# Antibody mutations at a mixed aromatic and charged site on EutQ

This site on the ethanolamine utilization protein EutQ, from Alphaproteobacteria, sets aromatic rings right beside charges of both signs. A binder has to cover the rings without leaving the neighboring polar groups buried and unpaired. The binder here was an antibody Fv, with its heavy chain (HC) and light chain (LC) each numbered sequentially. All structures and outcomes were computed, and none was measured.

Target sequence: MTKTTPARVVPFDQLDFAPRFDYGHMAKVTEVIGGGDGSLLGTGFGRFENAEIPWTVKYDEVLLVLEGEVTVRTAEGDLTAAPRDCIWLPNGTELTYIAESALVFYAIQPTNWAEE

Starting design: VH: QVQLQESGPGLVKPSETLSLTCTVSGGSVSRRLVDWGWIRQPPGKGLEWIGSIFALDTTDYNPSLKSRVTISVDTSKNQFSLKMNSMTAADTAVYYCARSLEPKNPHGLFGPITAFAYWGQGTLVTVSS VL: QSALTQPPSVSGAPGQRVAISCTGSSANVGKGTAVHWYQQLPRTAPKLLIYGDDKRPSGVPDRFSGSQSGTSASLVITGLQPEDEADYFCQSTEPSLKAVVFGTGTKVTVL

Modelled complex:
């Protein structure tokens, strides 16, 4: 239904980070491309501050660390990533996002995972 | 629109198991970005969260009750249920089922909002010999 | 598990302002999890009043407002009306326990 938006630059400095639901003091998120663009690829940036966020991913997820350090704690151990590292998180992974101060780019598929 | 209604026994004997069911109407129990929760309130006292199920597959429980609580979903009946073992007089309370607020623009990383926007009427469960 | 601390009661005359505190710890409110508020009229189920620290659901009058700072949150009722006489509960989460935590509750009496 949603038509694909045209190719464009999305300038980082014009993005508005917003508190993410219950974890708004630990995480602010801004979308780059998602369902509103007619895409099943969902992307954006996340800024973590003193974060400890439990979650079970409902999509395939890749995190690219841009600033700081991110640890993803799983039942099988901790996955720690520094800037320029990527973390692969397949759908169904039970995890905790842990970071003192970090900026990440995320990509998820499908971005419409919450729609029924 | 969404309506919740608790059903189950009002009287349970000590050491027995409580089973309550919440019937959902005007919406689907299969909605992925909401918590389906059970909260209780002893007469004249405050609210205590028992547990919740999220996205049909992720359950969390009050640590003080976790050893004797199970929450489950029956999508074919549009219901979710509470089972609590080993009931005592201290478990006498009004039991509520509830659904969390569904966030707008849920795309991207993690949700949900754990604010309970829809509540059943509550059912009094008395534990007495 | 610890509850969030609220005063047992507050009171005010019609038209006055009352405030209800909700004090948590570094493991919950101070960790940065959102605070929600509920109004419970006598013999009724709780009703969501404020979510996400300061947001009002549709139908909640603007005389109700919320805020959060540090390990505490506050619900303010301005222009107090007789129908505001109720119990009020705050709620947050404790992420390390994956647990929802309610406050102890505050009875508001309109004089």
């Amino acid at each position: 239904m949603t038509k694909t938006t045209p190719a464009r630059v999305v300038p980082f400095d014009q993005l508005d980070f917003a508190p993410r639901f219950d974890y708004g003091h630990m995480a602010k998120v801004t979308e780059v491309i998602g369902g509103g663009d007619g895409s099943l690829l969902g992307t954006g940036f996340g800024r973590f501050e003193n974060a400890e966020i439990p979650w079970t991913v409902k999509y395939d997820e890749v995190l690219l660390v841009l600033e700081g350090e991110v640890t993803v704690r799983t039942a099988e151990g901790d996955l720690t990533a520094a800037p320029r590292d990527c973390i692969w998180l397949p759908n169904g992974t039970e995890l905790t996002y842990i970071a003192e101060s970090a900026l990440v780019f995320y990509a998820i598929q499908p971005t419409n995972w919450a729609e029924e | 629109q969404v309506q919740l209604q608790e059903s189950g026994p009002g009287l349970v004997k000590p050491s027995e198991t409580l089973s309550l069911t919440c019937t959902v109407s005007g919406g689907s129990v299969s909605r992925r970005l909401v918590d389906w929760g059970w909260i209780r309130q002893p007469p004249g006292k405050g609210l205590e969260w028992i547990g919740s199920i999220f996205a049909l597959d992720t359950t969390d429980y009050n640590p003080s009750l976790k050893s004797r609580v199970t929450i489950s979903v029956d999508t074919s009946k549009n219901q979710f249920s509470l089972k609590m073992n080993s009931m005592t007089a201290a478990d006498t309370a009004v039991y509520y089922c509830a659904r969390s607020l569904e966030p707008k623009n849920p795309h991207g990383l993690f949700g949900p909002i754990t604010a309970f926007a829809y509540w059943g009427q509550g059912t009094l469960v008395t534990v007495s010999s | 598990q610890s509850a969030l601390t609220q005063p047992p009661s507050v009171s005010g005359a019609p038209g006055q302002r009352v405030a209800i505190s909700c004090t948590g710890s570094s493991a919950n409110v101070g960790k940065g999890t959102a605070v929600h508020w509920y109004q419970q009229l006598p013999r009724t189920a709780p009703k969501l009043l404020i979510y996400g620290d300061d947001k009002r659901p549709s139908g909640v009058p603007d005389r109700f407002s919320g805020s959060q700072s540090g390990t505490s949150a506050s619900l303010v009722i301005t222009g107090l009306q007789p129908e505001d006489e109720a119990d009020y509960f705050c709620q947050s989460t404790e992420p390390s326990l994956k647990a929802v935590v309610f406050g102890t509750g505050t009875k508001v009496t309109v004089l």

At the start, HC CDR3 lay against target Arg20, Phe21 and Trp55, HC CDR2 met target Lys58, and the LC covered the stretch from target Asp22 to Met26.

## HC aspartate 57 to glycine and HC phenylalanine 110 to tyrosine

Relative to the running best, still the starting design, this pair was predicted to strongly disfavor complex formation. HC Asp57 in CDR2 had formed a salt bridge with target Lys58, while HC Phe110 in CDR3 had nestled among target Arg20, Tyr23, Ala27, Ile53, Trp55 and Tyr97. Glycine removes the charge, and tyrosine adds a hydroxyl that needs space and a partner. Either could have been costly, but the variant could not be placed reliably on the target, and it was dropped.

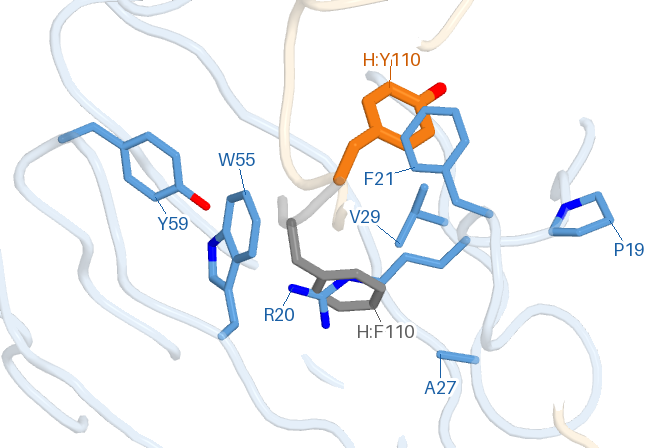
HC phenylalanine 110 to tyrosine near target Arg20, Trp55 and Tyr59, with the old side chain in gray, the new one in orange and target residues in blue. Each close-up shows one of several predicted models, with close polar atoms joined by dashes; the text goes by what most predictions agree on, which may be fewer bonds.

## HC glycine 111 to proline and LC threonine 93 to leucine

The predicted affinity conferred by these mutations exceeded that of the running best. HC Gly111 had only grazed target Phe21 and Trp55, whereas proline rested against both and reached target Trp113. In LC CDR3, Thr93 had brushed target Asp22, and leucine pressed against both it and target Tyr23. Added nonpolar contact, and perhaps a stiffer HC loop, apparently outweighed losses that included a backbone hydrogen bond from HC Phe110 to target Arg20. Both mutations were carried forward.

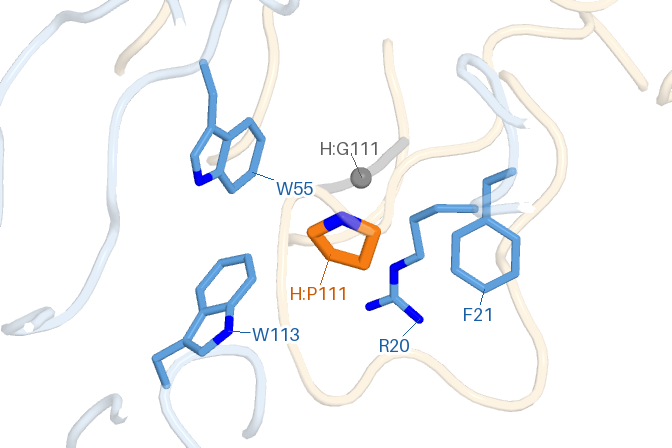
HC glycine 111 to proline beside target Phe21, Trp55 and Trp113.

## HC histidine 107 to glutamine, HC proline 111 to aspartate and LC lysine 98 to histidine

Applied to the running best, these three mutations disfavored predicted binding. HC Gln107 touched target Glu31 but lacked the histidine's backbone hydrogen bond to target Arg20 and its contact with Gly35. HC Asp111 gained a salt bridge to target Arg20 while giving up both tryptophans. LC His98 stayed against target Pro54 but lost the lysine's salt bridge to target Glu94. The new ion pair seemingly could not repay these losses, and none of the mutations was kept.

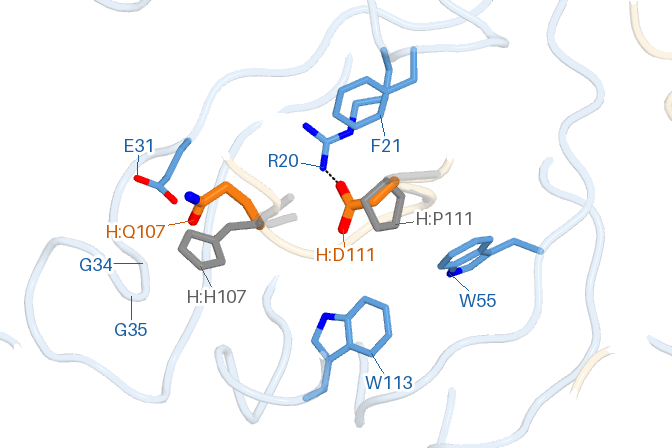
HC histidine 107 to glutamine and HC proline 111 to aspartate among target Arg20, Phe21, Glu31, Trp55 and Trp113.

## HC leucine 33 to glutamate and HC histidine 107 to arginine

The modelled interaction between the target and this variant was essentially unaffected. In HC CDR1, Glu33 largely gave up the leucine's packing against target Trp113 and Ala114. HC Arg107 preserved the histidine's contacts and added a salt bridge to target Glu115. A gain and a loss may have cancelled, and the running best stood.

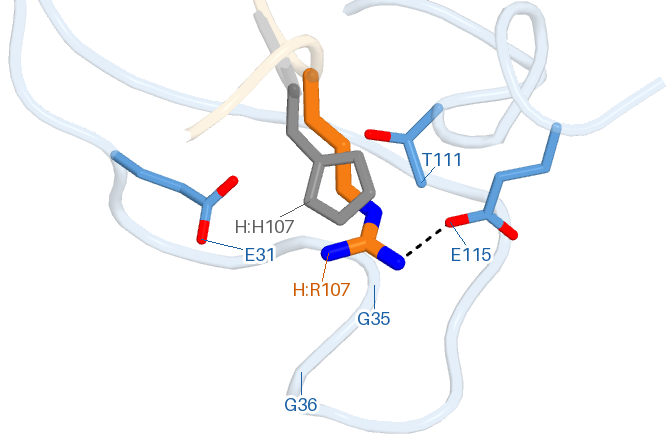
HC histidine 107 to arginine near target Glu31, Gly35 and Glu115.

## HC aspartate 57 to valine and HC asparagine 105 to aspartate

This variant's computed verdict was strongly detrimental. HC Val57 made no lasting contact where aspartate had paired with target Lys58. At HC position 105 in CDR3, asparagine had skimmed target Arg20 and Phe21, and aspartate skimmed only Phe21. The missing salt bridge was the more visible cause, though the added negative charge may have contributed. Both mutations were discarded.

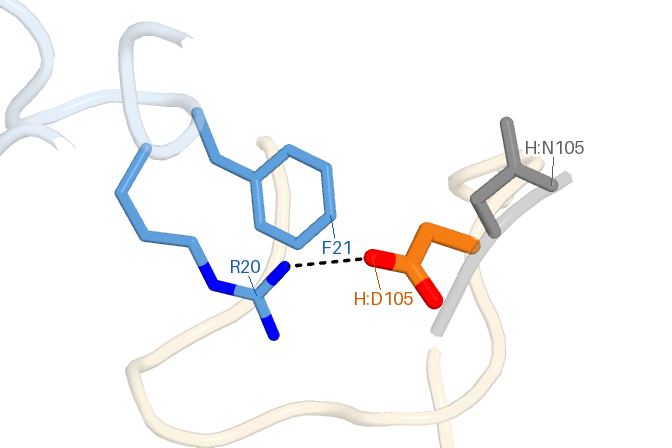
HC asparagine 105 to aspartate near target Arg20 and Phe21.

## HC threonine 58 to isoleucine and HC leucine 109 to phenylalanine

Relative to the running best, this pair seemed to leave predicted complex formation about the same. HC Ile58 replaced a hydrogen bond to target Lys58 with nonpolar contact against target Thr56 and Lys58. HC Phe109 kept the leucine's contact with target Tyr106 and reached Val29, while its backbone bonded to target Trp55 and Tyr59 instead of Arg20. These looked like even trades, and neither was adopted.

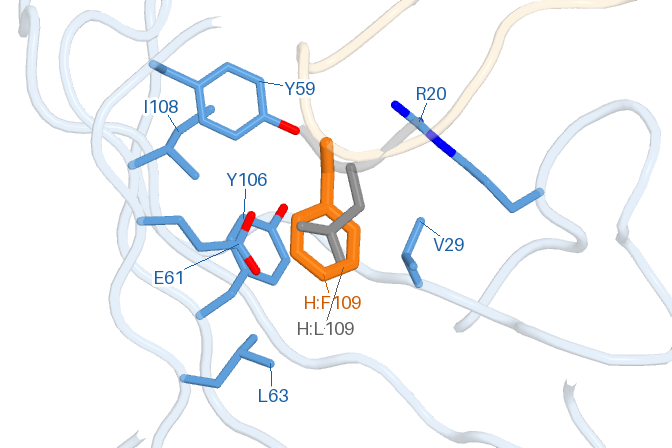
HC leucine 109 to phenylalanine near target Arg20, Val29, Tyr59 and Tyr106.

## HC phenylalanine 110 to isoleucine and LC glycine 32 to alanine

The expected affinity with these mutations trailed that of the running best. HC Ile110 still met target Arg20, Ala27 and Ile53 and picked up Tyr23, but it lost target Phe48, Trp55 and Tyr97. A short, branched side chain probably underfilled this aromatic pocket. LC Gly32 had lightly touched target Asp22 through Met26, whereas alanine brushed only Asp22. The pair was set aside.

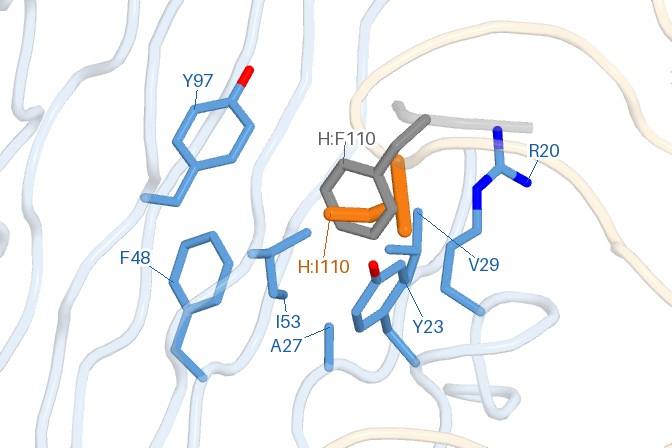
HC phenylalanine 110 to isoleucine among target Tyr23, Ala27, Phe48, Ile53 and Tyr97.

## HC asparagine 105 to isoleucine and HC glycine 108 to serine

Applied to the running best, these mutations were roughly binding-neutral in the prediction. HC Ile105 settled against target Phe21, and HC Ser108 against target Ile108, where the old residues had made only glancing contact. HC Pro111 meanwhile lost target Phe21, so packing may have been redistributed more than increased. The running best was retained.

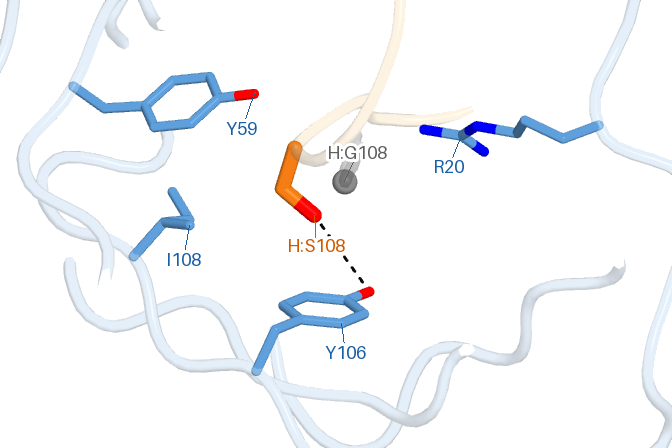
HC glycine 108 to serine near target Arg20, Tyr59, Tyr106 and Ile108.

## HC histidine 107 to serine, LC threonine 33 to glycine and LC aspartate 53 to glutamine

The predicted interaction between the target and this variant suffered badly. HC His107 had contacted target Arg20 and Gly35, LC Thr33 had leaned on target Tyr23, and LC Asp53 had hydrogen-bonded to target His25. Shrinking two side chains and neutralizing a third may have loosened both chains at once. No dependable model of the complex emerged to confirm that, and the variant was abandoned.

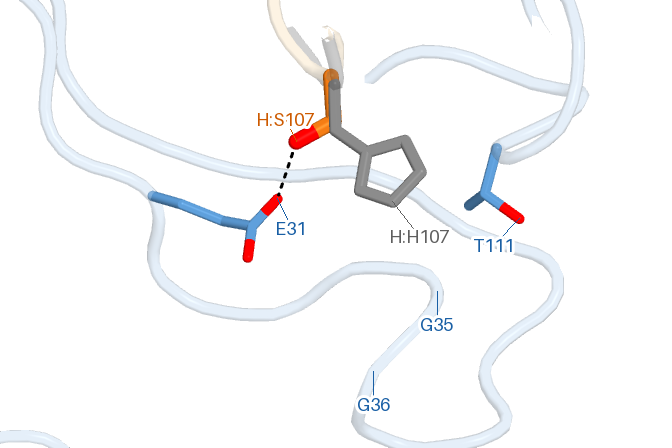
HC histidine 107 to serine near target Glu31, Gly35 and Thr111.

## HC alanine 55 to proline, HC aspartate 57 to phenylalanine and LC threonine 33 to isoleucine

The computed verdict on this trio was highly detrimental. HC Pro55, like alanine, scarcely reached target Lys58, and LC Ile33 kept the threonine's contact with target Tyr23. HC Phe57, however, lost the salt bridge to target Lys58 and found no steady replacement. Hydrogen bonds from HC Thr58 to that lysine, and from LC Asp53 and Gln68 to target His25, also disappeared. These polar losses plausibly explained the result, and nothing was carried forward.

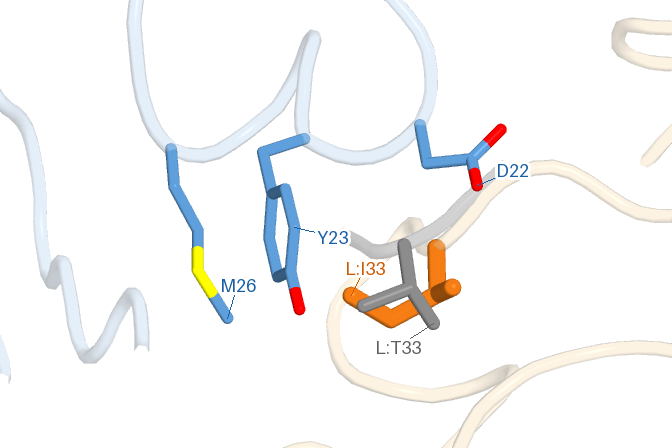
LC threonine 33 to isoleucine beside target Asp22, Tyr23 and Met26.

## HC arginine 32 to lysine, HC asparagine 105 to tryptophan and LC threonine 33 to tyrosine

Relative to the running best, these mutations were predicted to favor complex formation. HC Lys32 touched target Ala114 as arginine had. HC Trp105 turned a marginal position into one that covered target Arg20, Val29 and Glu31 and hydrogen-bonded to the glutamate. LC Tyr33 extended from target Tyr23 to Met26 and bonded to the backbone of target Glu52. Each ring offered both broad surface and a polar group, likely a good match for this mixed site, although the backbones of HC His107 and Leu109 let go of target Arg20. This variant became the running best.

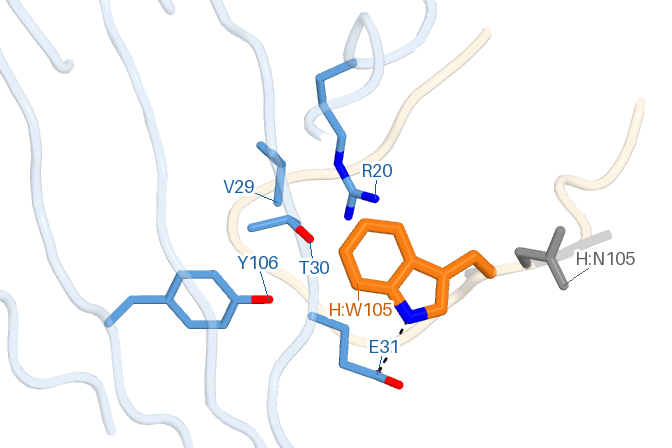
HC asparagine 105 to tryptophan beside target Arg20, Val29 and Glu31.

## HC tryptophan 105 to lysine, HC proline 112 to glutamine and LC valine 100 to isoleucine

The modelled affinity conferred by these mutations exceeded that of the running best. HC Lys105 surrendered the tryptophan's contacts and only grazed target Arg20 and Phe21. HC Gln112 exchanged the proline's contact with target Phe21 for one with Trp55, and made a main-chain hydrogen bond to the backbone of target Asp22. Unlike proline, glutamine has a backbone NH to donate. LC position 100 had no stable contact before or after.

HC His107 and Leu109 also regained their bonds to target Arg20, so a better-seated loop may have outweighed the lost indole. All three mutations were kept.

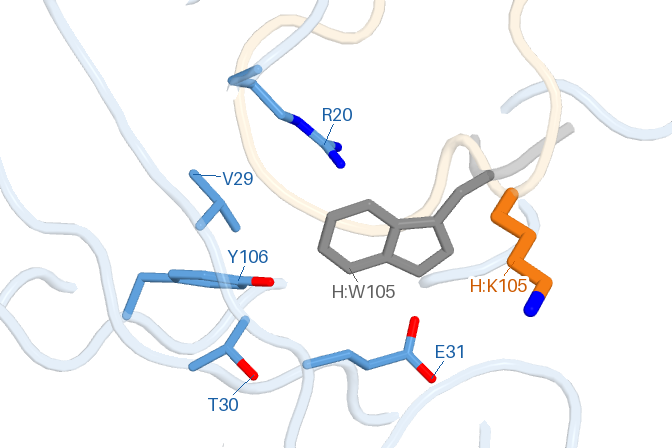
HC tryptophan 105 to lysine near target Arg20, Val29 and Glu31.

## HC proline 106 to alanine, HC isoleucine 113 to leucine and LC aspartate 53 to asparagine

Applied to the running best, this set was predicted to be about binding-neutral. HC Ala106 preserved the backbone bond to target Arg20 and added contact with Phe21. HC Leu113 still lay against target Phe21, and LC Asn53 still bonded to target His25, suggesting that this bond did not need a charge. With the main contacts conserved and no net gain, the running best stayed.

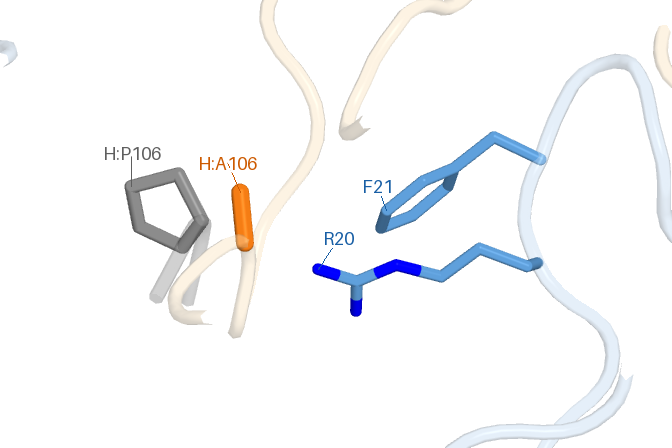
HC proline 106 to alanine beside target Arg20 and Phe21.

## HC aspartate 57 to glutamate, HC phenylalanine 110 to tryptophan and HC proline 111 to valine

The computed interaction between the target and this variant suffered severely. HC Glu57 kept the salt bridge to target Lys58, HC Trp110 kept the phenylalanine's neighbors and added target Val29, and HC Val111 retained target Phe21 while swapping Trp55 for Trp113. The contacts did not explain so large a drop. Pocket crowding or a less rigid loop were possibilities, and the mutations were not kept.

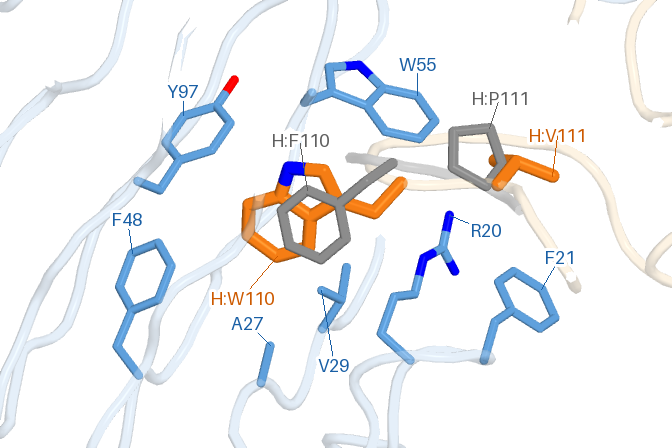
HC phenylalanine 110 to tryptophan and HC proline 111 to valine among target Phe21, Val29, Phe48, Trp55 and Tyr97.

## The resulting design and what the predictions favored

The best design overall carried HC Lys32, Lys105, Pro111 and Gln112 with LC Tyr33, Leu93 and Ile100. It was predicted to bind far better than the start, with a confidently modelled interface.

Final design: VH: QVQLQESGPGLVKPSETLSLTCTVSGGSVSRKLVDWGWIRQPPGKGLEWIGSIFALDTTDYNPSLKSRVTISVDTSKNQFSLKMNSMTAADTAVYYCARSLEPKKPHGLFPQITAFAYWGQGTLVTVSS VL: QSALTQPPSVSGAPGQRVAISCTGSSANVGKGYAVHWYQQLPRTAPKLLIYGDDKRPSGVPDRFSGSQSGTSASLVITGLQPEDEADYFCQSLEPSLKAIVFGTGTKVTVL

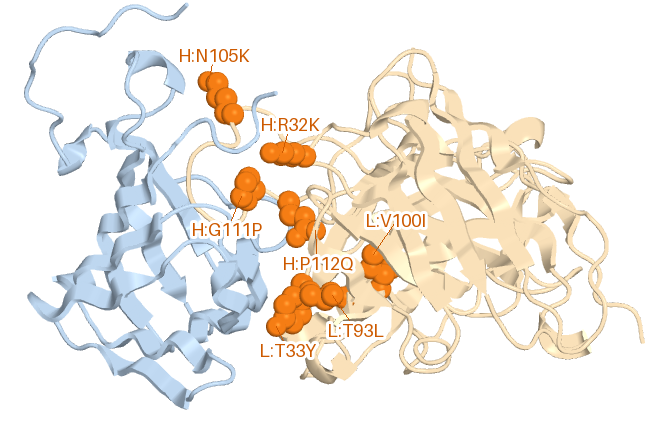
The whole final complex, with the target in pale blue, the binder in pale orange and side chains that differ from the start as orange spheres.

Mutations always came in groups, so single-position preferences remained inferences. The predictions favored an interface built on HC CDR3, with Phe110 in the pocket lined by target Phe48, Trp55 and Tyr97, and Pro111 against target Phe21 and Trp55. They also favored a loop backbone able to hydrogen-bond to target Arg20 and Asp22, which seemed to matter more than bulk at HC position 105. Around that core, they favored HC Asp57 opposite target Lys58, LC Tyr33 and Leu93 against target Tyr23, and a hydrogen-bonding side chain at LC position 53 for target His25.

The changes to avoid were replacements of HC Asp57, Phe110 or Pro111. Every variant that made one was predicted to bind worse, even when the new residue was a close chemical relative.